# Editing a minibinder against a TonB C-terminal domain

The starting design was a 91-residue minibinder that rested one strand and one helix against a TonB C-terminal domain-containing protein from Gammaproteobacteria.

Target sequence: MAALESGYIAALHAELEKYKQYPRGREASLQRPEGNVVVWLLIDRGGRVLDSGIEKKATNMLLNKAAQTSLRRIEQVRPFPDAVFEGRDKYRFIATLVYNIEN

Starting binder sequence: MKAEDLKVKKKGKTYYLLVNYLGYNIEFSAEKIPGEDKWNIGMRVENKKKKYDFEDSSKVPGIESLQDIKERFLFYLEYGEDLVEHAEAKQ

This is the structural model for those sequences.
Amino acid sequence: MAALESGYIAALHAELEKYKQYPRGREASLQRPEGNVVVWLLIDRGGRVLDSGIEKKATNMLLNKAAQTSLRRIEQVRPFPDAVFEGRDKYRFIATLVYNIEN
Amino acid sequence: MKAEDLKVKKKGKTYYLLVNYLGYNIEFSAEKIPGEDKWNIGMRVENKKKKYDFEDSSKVPGIESLQDIKERFLFYLEYGEDLVEHAEAKQ
Repeated sequence: MAALESGYIAALHAELEKYKQYPRGREASLQRPEGNVVVWLLIDRGGRVLDSGIEKKATNMLLNKAAQTSLRRIEQVRPFPDAVFEGRDKYRFIATLVYNIEN
Repeated sequence: MKAEDLKVKKKGKTYYLLVNYLGYNIEFSAEKIPGEDKWNIGMRVENKKKKYDFEDSSKVPGIESLQDIKERFLFYLEYGEDLVEHAEAKQ
């Protein structure tokens, strides 16, 4: 169970990275923000994202806005393997979106 | 909507905008940071009946006029409206 749970969490982080986008445009160029946005996702056993939100904001609204936009696009992820997470029908996950300036 | 159409009010050192969207209040504030070439831009999205309260803020460079303040408020209004739409979809 612990190994399957850890593997699922790693897969979830990889899925979140696919949706993460550094902000673009004039405001991002002017502010060049960096920081972390801690998010939560409520996911059912079949992988449907029932709800999501920001758990802890970055100190810059651009990053928080970008995180919220990305969260809205995540509707389905990998279903839970086996009876992990105590066999619950749904589970609340915490993840950190790291925003760094990239080329 | 254009930024110049926004009804921004000044009270003391702070500029304010209040927008009602789907029954939620989206309130913006802007105040120059003493000694810095930046402003504090804040947003609060609230509906007391639905027990919703969300706040966010940033230090923002490049504000030299009321028009600049209005442009920033309009830009972040999209963020506030998206939060409201998400909250309403959960009803």

The binder strand ran beside target Lys57, Met61 and Asn64, hydrogen-bonding to each. The binder helix laid Phe75, Tyr76 and Tyr79 around target Met61 and Leu62, while its charged side chains formed salt bridges with target Glu27, Lys65 and Asp51.

All structures and binding outcomes here were computed, and none was measured. Each design was made from the best one so far, the incumbent, and compared with it. Edits always name binder positions.

## Design 1: D56Y/S58E

On the binder strand, Asp56 had hydrogen-bonded to target Asn64 and touched target Lys57 and Met61, while Ser58 had bonded to the backbone of that methionine. With both replaced, the modelled interface deteriorated sharply. No reliable placement emerged, perhaps because the larger side chains could not reproduce those close polar contacts.

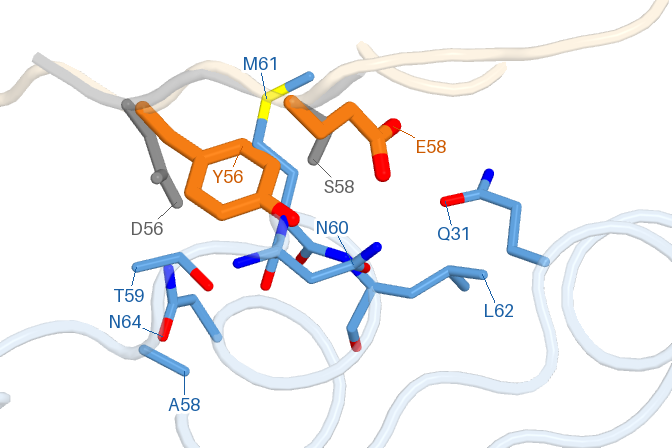
D56Y/S58E is overlaid on the earlier pose near target Asn60, Met61 and Asn64, with old side chains gray, new ones orange and target residues blue. Throughout, dashed lines are the polar contacts of just the one model drawn; the text counts only contacts that most of the models share.

## Design 2: D56Y/S57T

Tyrosine again replaced Asp56, now alongside threonine at Ser57, a strand residue that had only grazed target Thr59, Asn60 and Met61. Predicted affinity was far lower, and the binder's position became uncertain. The shared D56Y was the natural suspect, although neither design isolated it.

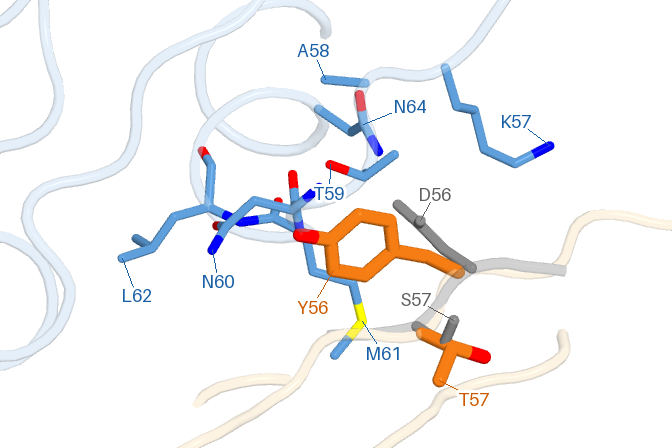
D56Y/S57T is shown on the earlier pose beside target Lys57, Thr59, Met61 and Asn64.

## Design 3: F54Y/S57D/P61I/R72V

On the strand, Phe54 had leaned on target Lys57, and Ser57 had made only glancing contact. Loop residue Pro61 had touched target Gln31, and the binder's helical Arg72 had formed a salt bridge with target Glu27. The modelled interaction got weaker.

Tyr54 kept the lysine contact, Asp57 made a backbone-to-backbone hydrogen bond with target Met61, and Ile61 met target Leu30. Val72 had no lasting partner, however, and binder Ile41 lost target Met61. These losses may have outweighed the gains, though no single edit could be blamed.

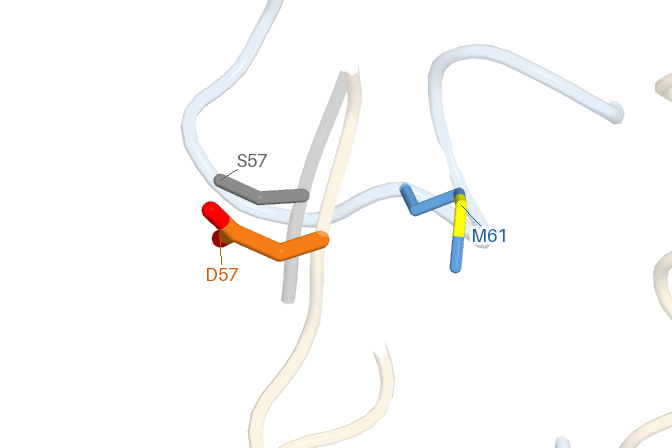
The S57D edit is shown with target Met61.

## Design 4: V60L

Leucine added one carbon to strand residue Val60, which had brushed target Glu27 and Gln31. The edit was predicted to be severely damaging. The binder had no dependable pose, a result that valine's faint contacts did not explain.

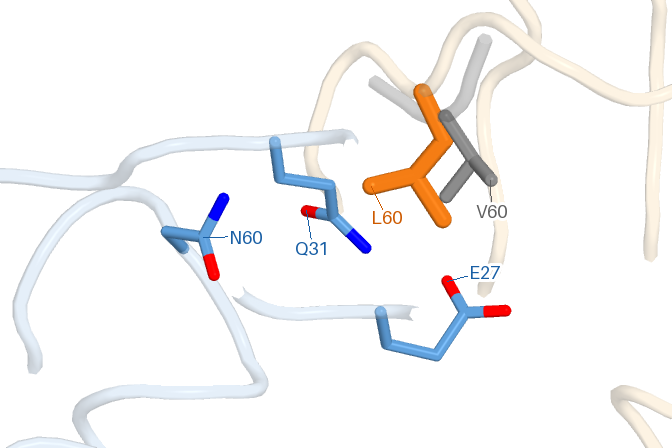
V60L is laid onto the earlier pose near target Glu27, Gln31 and Asn60.

## Design 5: E55H/H86Q

Strand residue Glu55 had hydrogen-bonded through its backbone to target Lys57, and His86 on the helix had rested against target Arg72. The modelled interface improved, and this design became the incumbent.

His55 kept the backbone bond, while Gln86 hydrogen-bonded to target Gln68. Binder Pro61 gained contact with target Leu30, although packing against target Asn64 and Asp51 loosened. Glutamine's flexible amide offered a plausible reason for the gain, but the two edits were not separated.

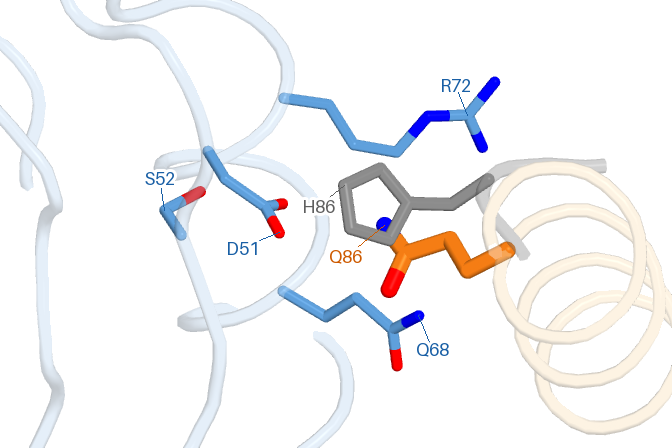
H86Q appears among target Asp51, Ser52, Gln68 and Arg72.

## Design 6: F54W

Phe54, which had lain against target Lys57, was enlarged to tryptophan. By the score, the design was far inferior. It gave no trustworthy arrangement of the two chains, so any difficulty in fitting the larger ring remained conjecture.

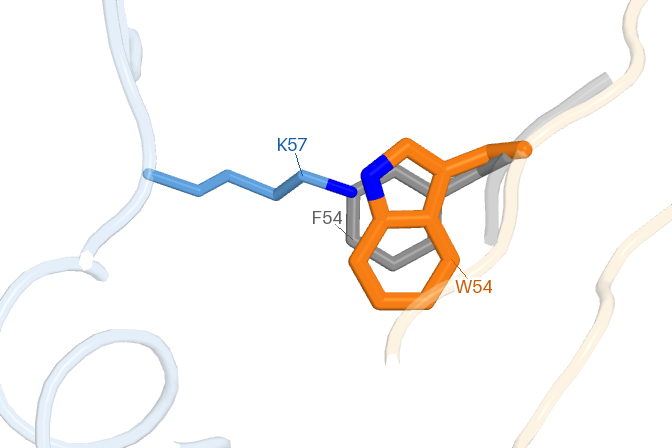
F54W is superimposed on the earlier pose next to target Lys57.

## Design 7: V60L

Leucine was tried at position 60 with E55H/H86Q now present. In this incumbent, Val60 had contacted target Gln31. Predicted affinity was higher, and the edit was carried forward.

Leu60 itself only skimmed target Glu27 and Gln31. The gains lay on the binder helix, where Asp82 hydrogen-bonded to target Thr69 and Lys90 again pressed against target Asp51. A subtle change in seating may have been responsible, and the contrast with design 4 suggested that it depended on the surrounding sequence.

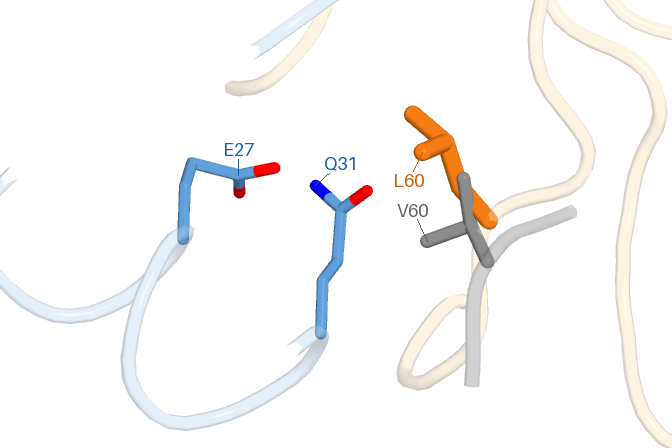
V60L is shown beside target Glu27 and Gln31.

## Design 8: D56G/F75D

Asp56 had supplied the strand's hydrogen bond to target Asn64, and Phe75 on the helix had covered target Glu27, Leu62 and Lys65. The modelled interaction got much weaker, with no settled pose. Glycine removed a bonding side chain and tends to destabilize strands, while aspartate put negative charge where a ring had met a leucine and a glutamate. Either might have sufficed.

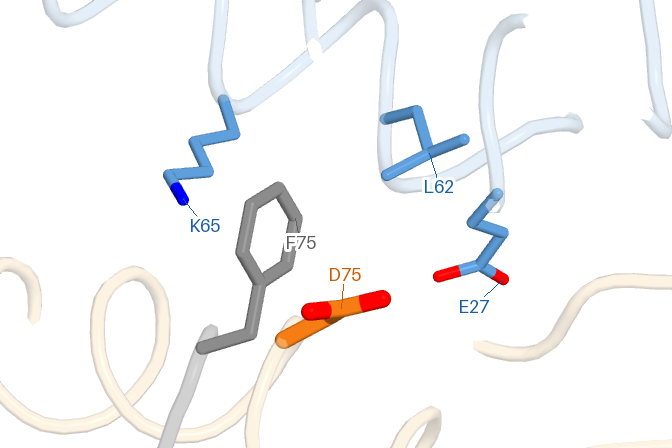
F75D is drawn with target Glu27, Leu62 and Lys65.

## Design 9: D56I/P61I/F75N/Y76R

Asp56 and Phe75 changed again, together with Pro61, which had lightly touched target Leu30 and Gln31, and helix residue Tyr76, which had bonded to target Glu27 and contacted target Met61, Leu62 and Lys65. The set was predicted to be highly damaging. The binder could not be placed reliably, possibly because it had lost both a strand hydrogen bond and much of its aromatic cover for the target's hydrophobic patch.

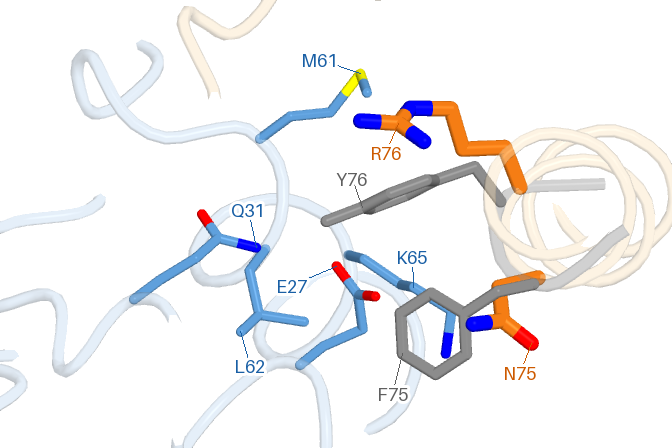
Y76R/F75N is overlaid on the earlier pose around target Glu27, Met61, Leu62 and Lys65.

## Design 10: F54W

Tryptophan was introduced into the incumbent carrying Leu60, where Phe54 had still touched target Lys57. Predicted affinity was much lower. Trp54 found no consistent partner, Asp56 lost contact with target Lys57, and Asp82 lost its bond to target Thr69. Losses on both strand and helix suggested that the whole binder had shifted.

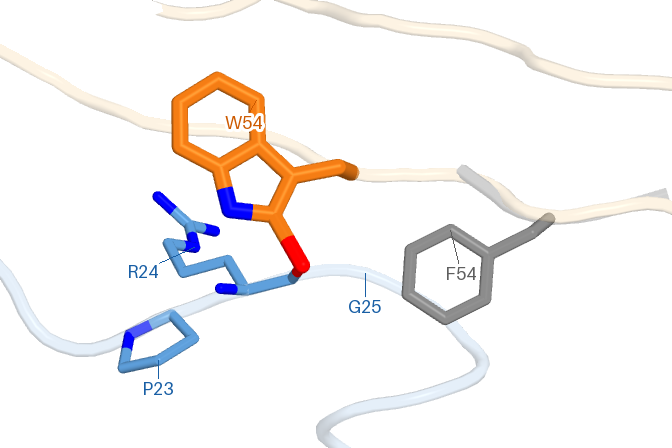
F54W is shown near target Pro23, Arg24 and Gly25, with the old binder laid onto the new pose.

## Design 11: D37E

Asp37, in a binder loop, had made no persistent contact with the target. Glutamate was predicted to be tolerated, with essentially no change, and the incumbent stayed. Glu37 also remained off the interface, so keeping the charge while adding a carbon probably mattered little.

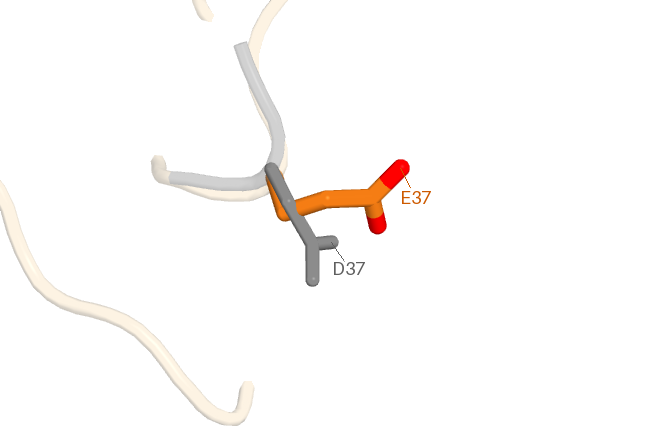
D37E is shown with no target residue close enough to draw.

## Design 12: Y76E/Y79E

Both helix tyrosines had contacted target Met61 and Lys65. Tyr76 had also reached target Glu27 and Leu62, and Tyr79 target Asn64 and Gln68. The modelled interface deteriorated greatly, leaving no credible pose. Glutamates were probably poor substitutes for broad rings around a methionine, even with a target lysine nearby.

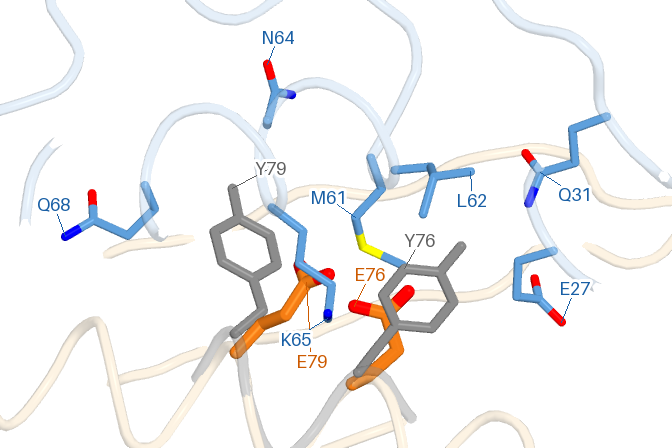
Y76E/Y79E is placed on the earlier pose by target Met61, Leu62, Lys65 and Gln68.

## Design 13: D56E

This edit kept the charge of Asp56 but lengthened the side chain that had touched target Lys57 and Met61 and bonded to target Asn64. The design was far inferior by the score, and its placement was unresolved. Negative charge alone was evidently insufficient, which suggested that the carboxylate's exact reach mattered.

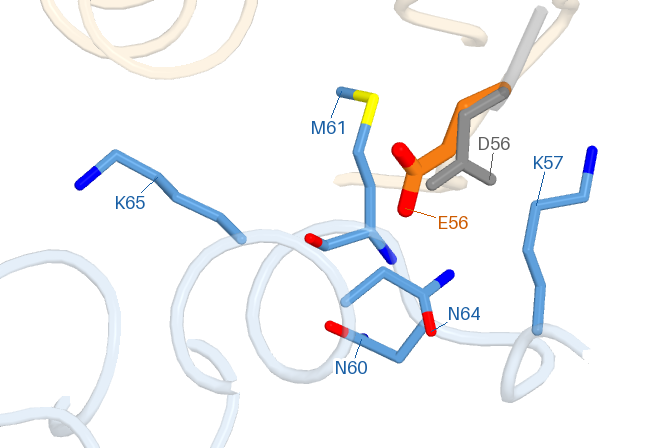
D56E is set on the earlier pose among target Lys57, Met61 and Asn64.

## Design 14: S58T/R72G/D82N/E85G

Ser58 had bonded to the backbone of target Met61. On the helix, binder Arg72 had paired with target Glu27, while Asp82 and Glu85 had formed salt bridges with target Arg72. Asp82 had also bonded to target Thr69. The modelled interaction became far weaker.

Thr58 touched the methionine without the hydrogen bond, Gly72 scarcely reached target Glu27, and Gly85 lost contact. Asn82 hydrogen-bonded to target Arg72 but carried no charge. Removing the charge pairs was a likely cause, and the glycines may also have loosened the helix.

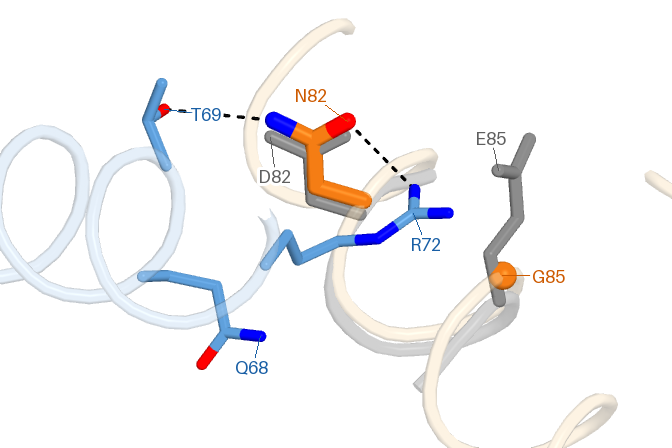
D82N/E85G is shown with target Gln68, Thr69 and Arg72.

## Design 15: L60Y

Tyrosine replaced Leu60, which had sat just within reach of target Glu27 and Gln31. Predicted affinity was lower. Tyr60 lay against both residues and also target Met61, so the design lost ground despite added contact, and the contacts did not reveal why.

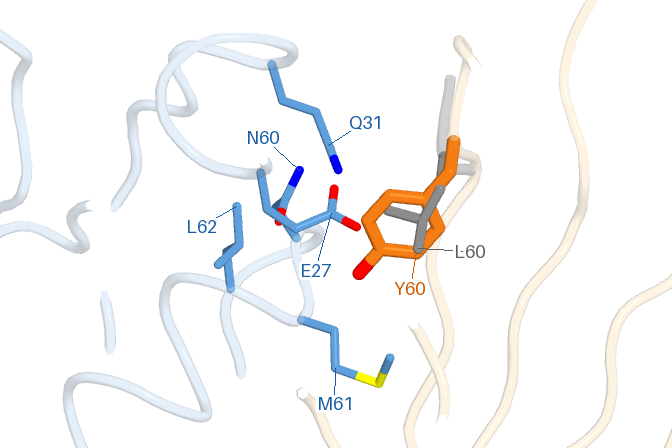
L60Y appears beside target Glu27, Gln31 and Met61.

## Design 16: F54W/H55E/P61T/A87N

Phe54 had touched target Lys57, and the His55 backbone had bonded to it. Pro61 had grazed target Leu30 and Gln31, while helix residue Ala87 had no regular partner. The combination was predicted to be advantageous and became the incumbent.

Trp54 spanned target Ile54 and Lys57, the restored Glu55 kept the backbone bond, and Thr61 bonded through its backbone to target Gln31. Asn87 stayed off the interface. Binder Tyr76 added packing with target Glu27, and Asp82 a backbone bond to target Arg72. Since F54W alone had twice been damaging in the models, its companions probably helped accommodate the ring, perhaps through the backbone freedom gained on removing proline.

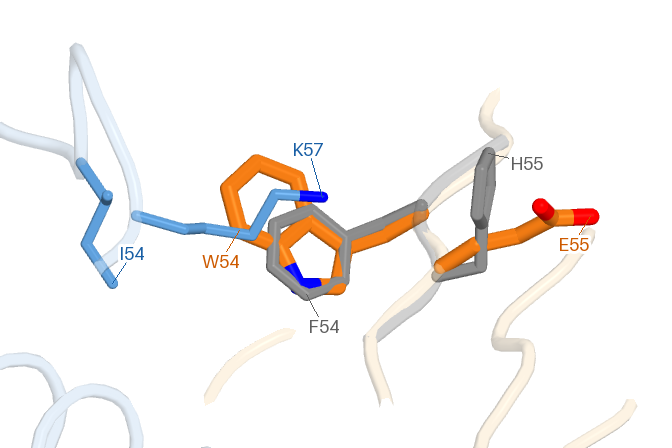
F54W/H55E is drawn with target Ile54 and Lys57.

## Design 17: I41M

Ile41, on another binder strand, had touched target Met61. With methionine there, predicted affinity was about the same, and the edit was not kept. Met41 preserved the contact and binder Met43 joined it, but hydrogen bonds to target Thr69 and Ser52 were lost. Gains and losses appeared to balance.

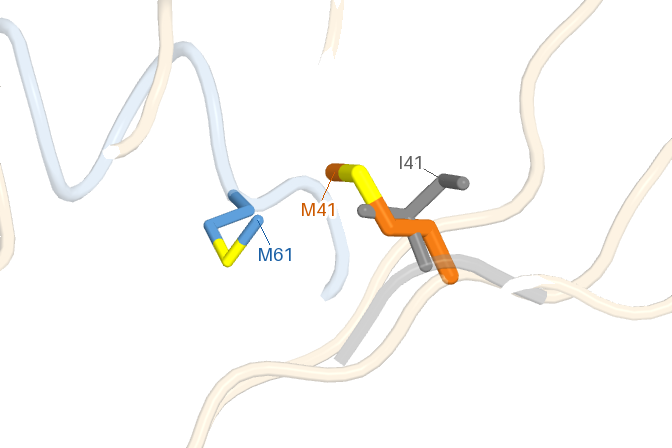
I41M is shown next to target Met61.

## Design 18: R72K/Y76W/Y79Q/Q86T

Along the helix, binder Arg72 had paired with target Glu27, and Tyr76 and Tyr79 had covered target Met61 and Lys65. Gln86 had hydrogen-bonded to target Ser52 and Gln68. The modelled interface deteriorated severely, and no convincing pose remained. Enlarging one ring, removing another and shortening residue 86 could each have spoiled the fit, but their effects were inseparable.

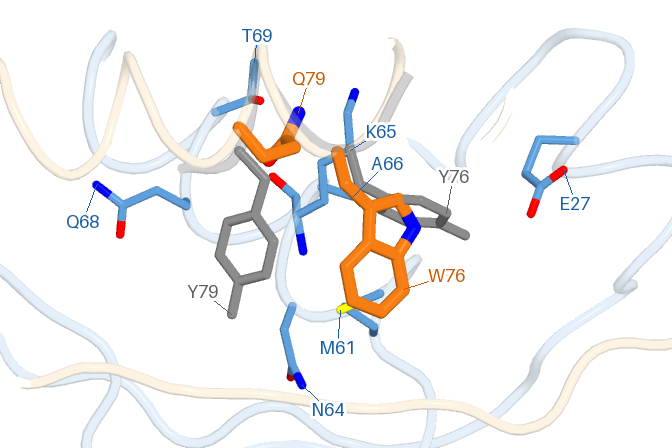
Y76W/Y79Q is overlaid on the earlier pose near target Glu27, Met61, Lys65 and Gln68.

## Design 19: D56V

Valine replaced Asp56, which had still touched target Lys57 and Met61 and bonded to target Asn64. The edit was predicted to be very damaging, leaving the binder's position undefined. Valine generally suits strands, but its side chain cannot hydrogen-bond, which again pointed to a need for a precisely placed polar group.

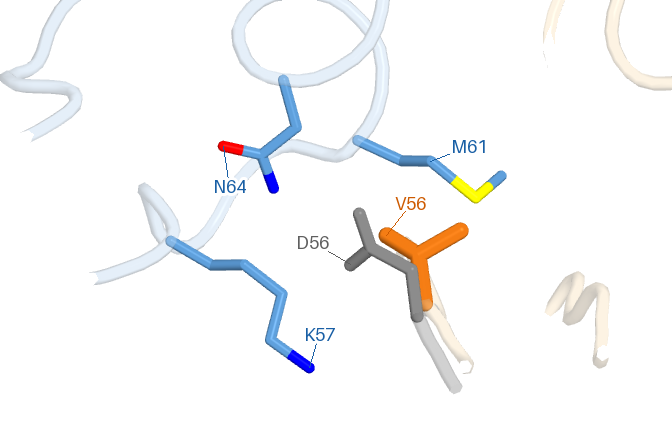
D56V is laid onto the earlier pose beside target Lys57, Met61 and Asn64.

## The final design: F54W/V60L/P61T/H86Q/A87N

Design 16 was the best overall. It was far superior to the start by the score, and its interface was predicted with confidence. Position 55 had returned to its original glutamate.

Final binder sequence: MKAEDLKVKKKGKTYYLLVNYLGYNIEFSAEKIPGEDKWNIGMRVENKKKKYDWEDSSKLTGIESLQDIKERFLFYLEYGEDLVEQNEAKQ

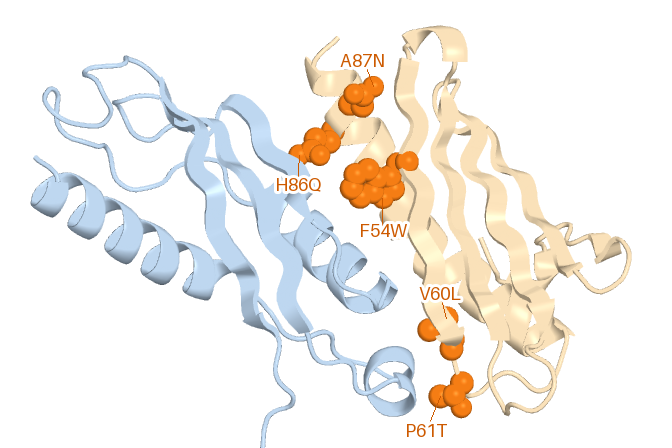
The whole final complex is shown with the target pale blue, the binder pale orange and the side chains that differ from the start as orange spheres.

## What this target wants from a binder

On the binder strand, the predictions favored short polar side chains: Asp56 bonding to target Asn64, and Ser58 to the backbone of target Met61. The evidence was firmest for Asp56, where even glutamate was strongly disfavored. Position 55 bonded through its backbone with either glutamate or histidine.

Around target Met61 and Leu62, the favored designs kept aromatic Phe75, Tyr76 and Tyr79, supported by a hydrophobic residue at 41. Complementary charges bordered this patch: binder Arg72 with target Glu27, Glu78 with target Lys65, Asp82 and Glu85 with target Arg72, and Lys90 with target Asp51. Gln86 added hydrogen bonds to target Ser52 and Gln68.

The predictions argued against replacing Asp56 or putting tyrosine at 60. They also disfavored trading the helix aromatics for polar residues or stripping its salt bridges, although that evidence came from combined edits. Leu60 and Trp54 were favored only in particular sequence backgrounds, so neither should be expected to help when transferred alone.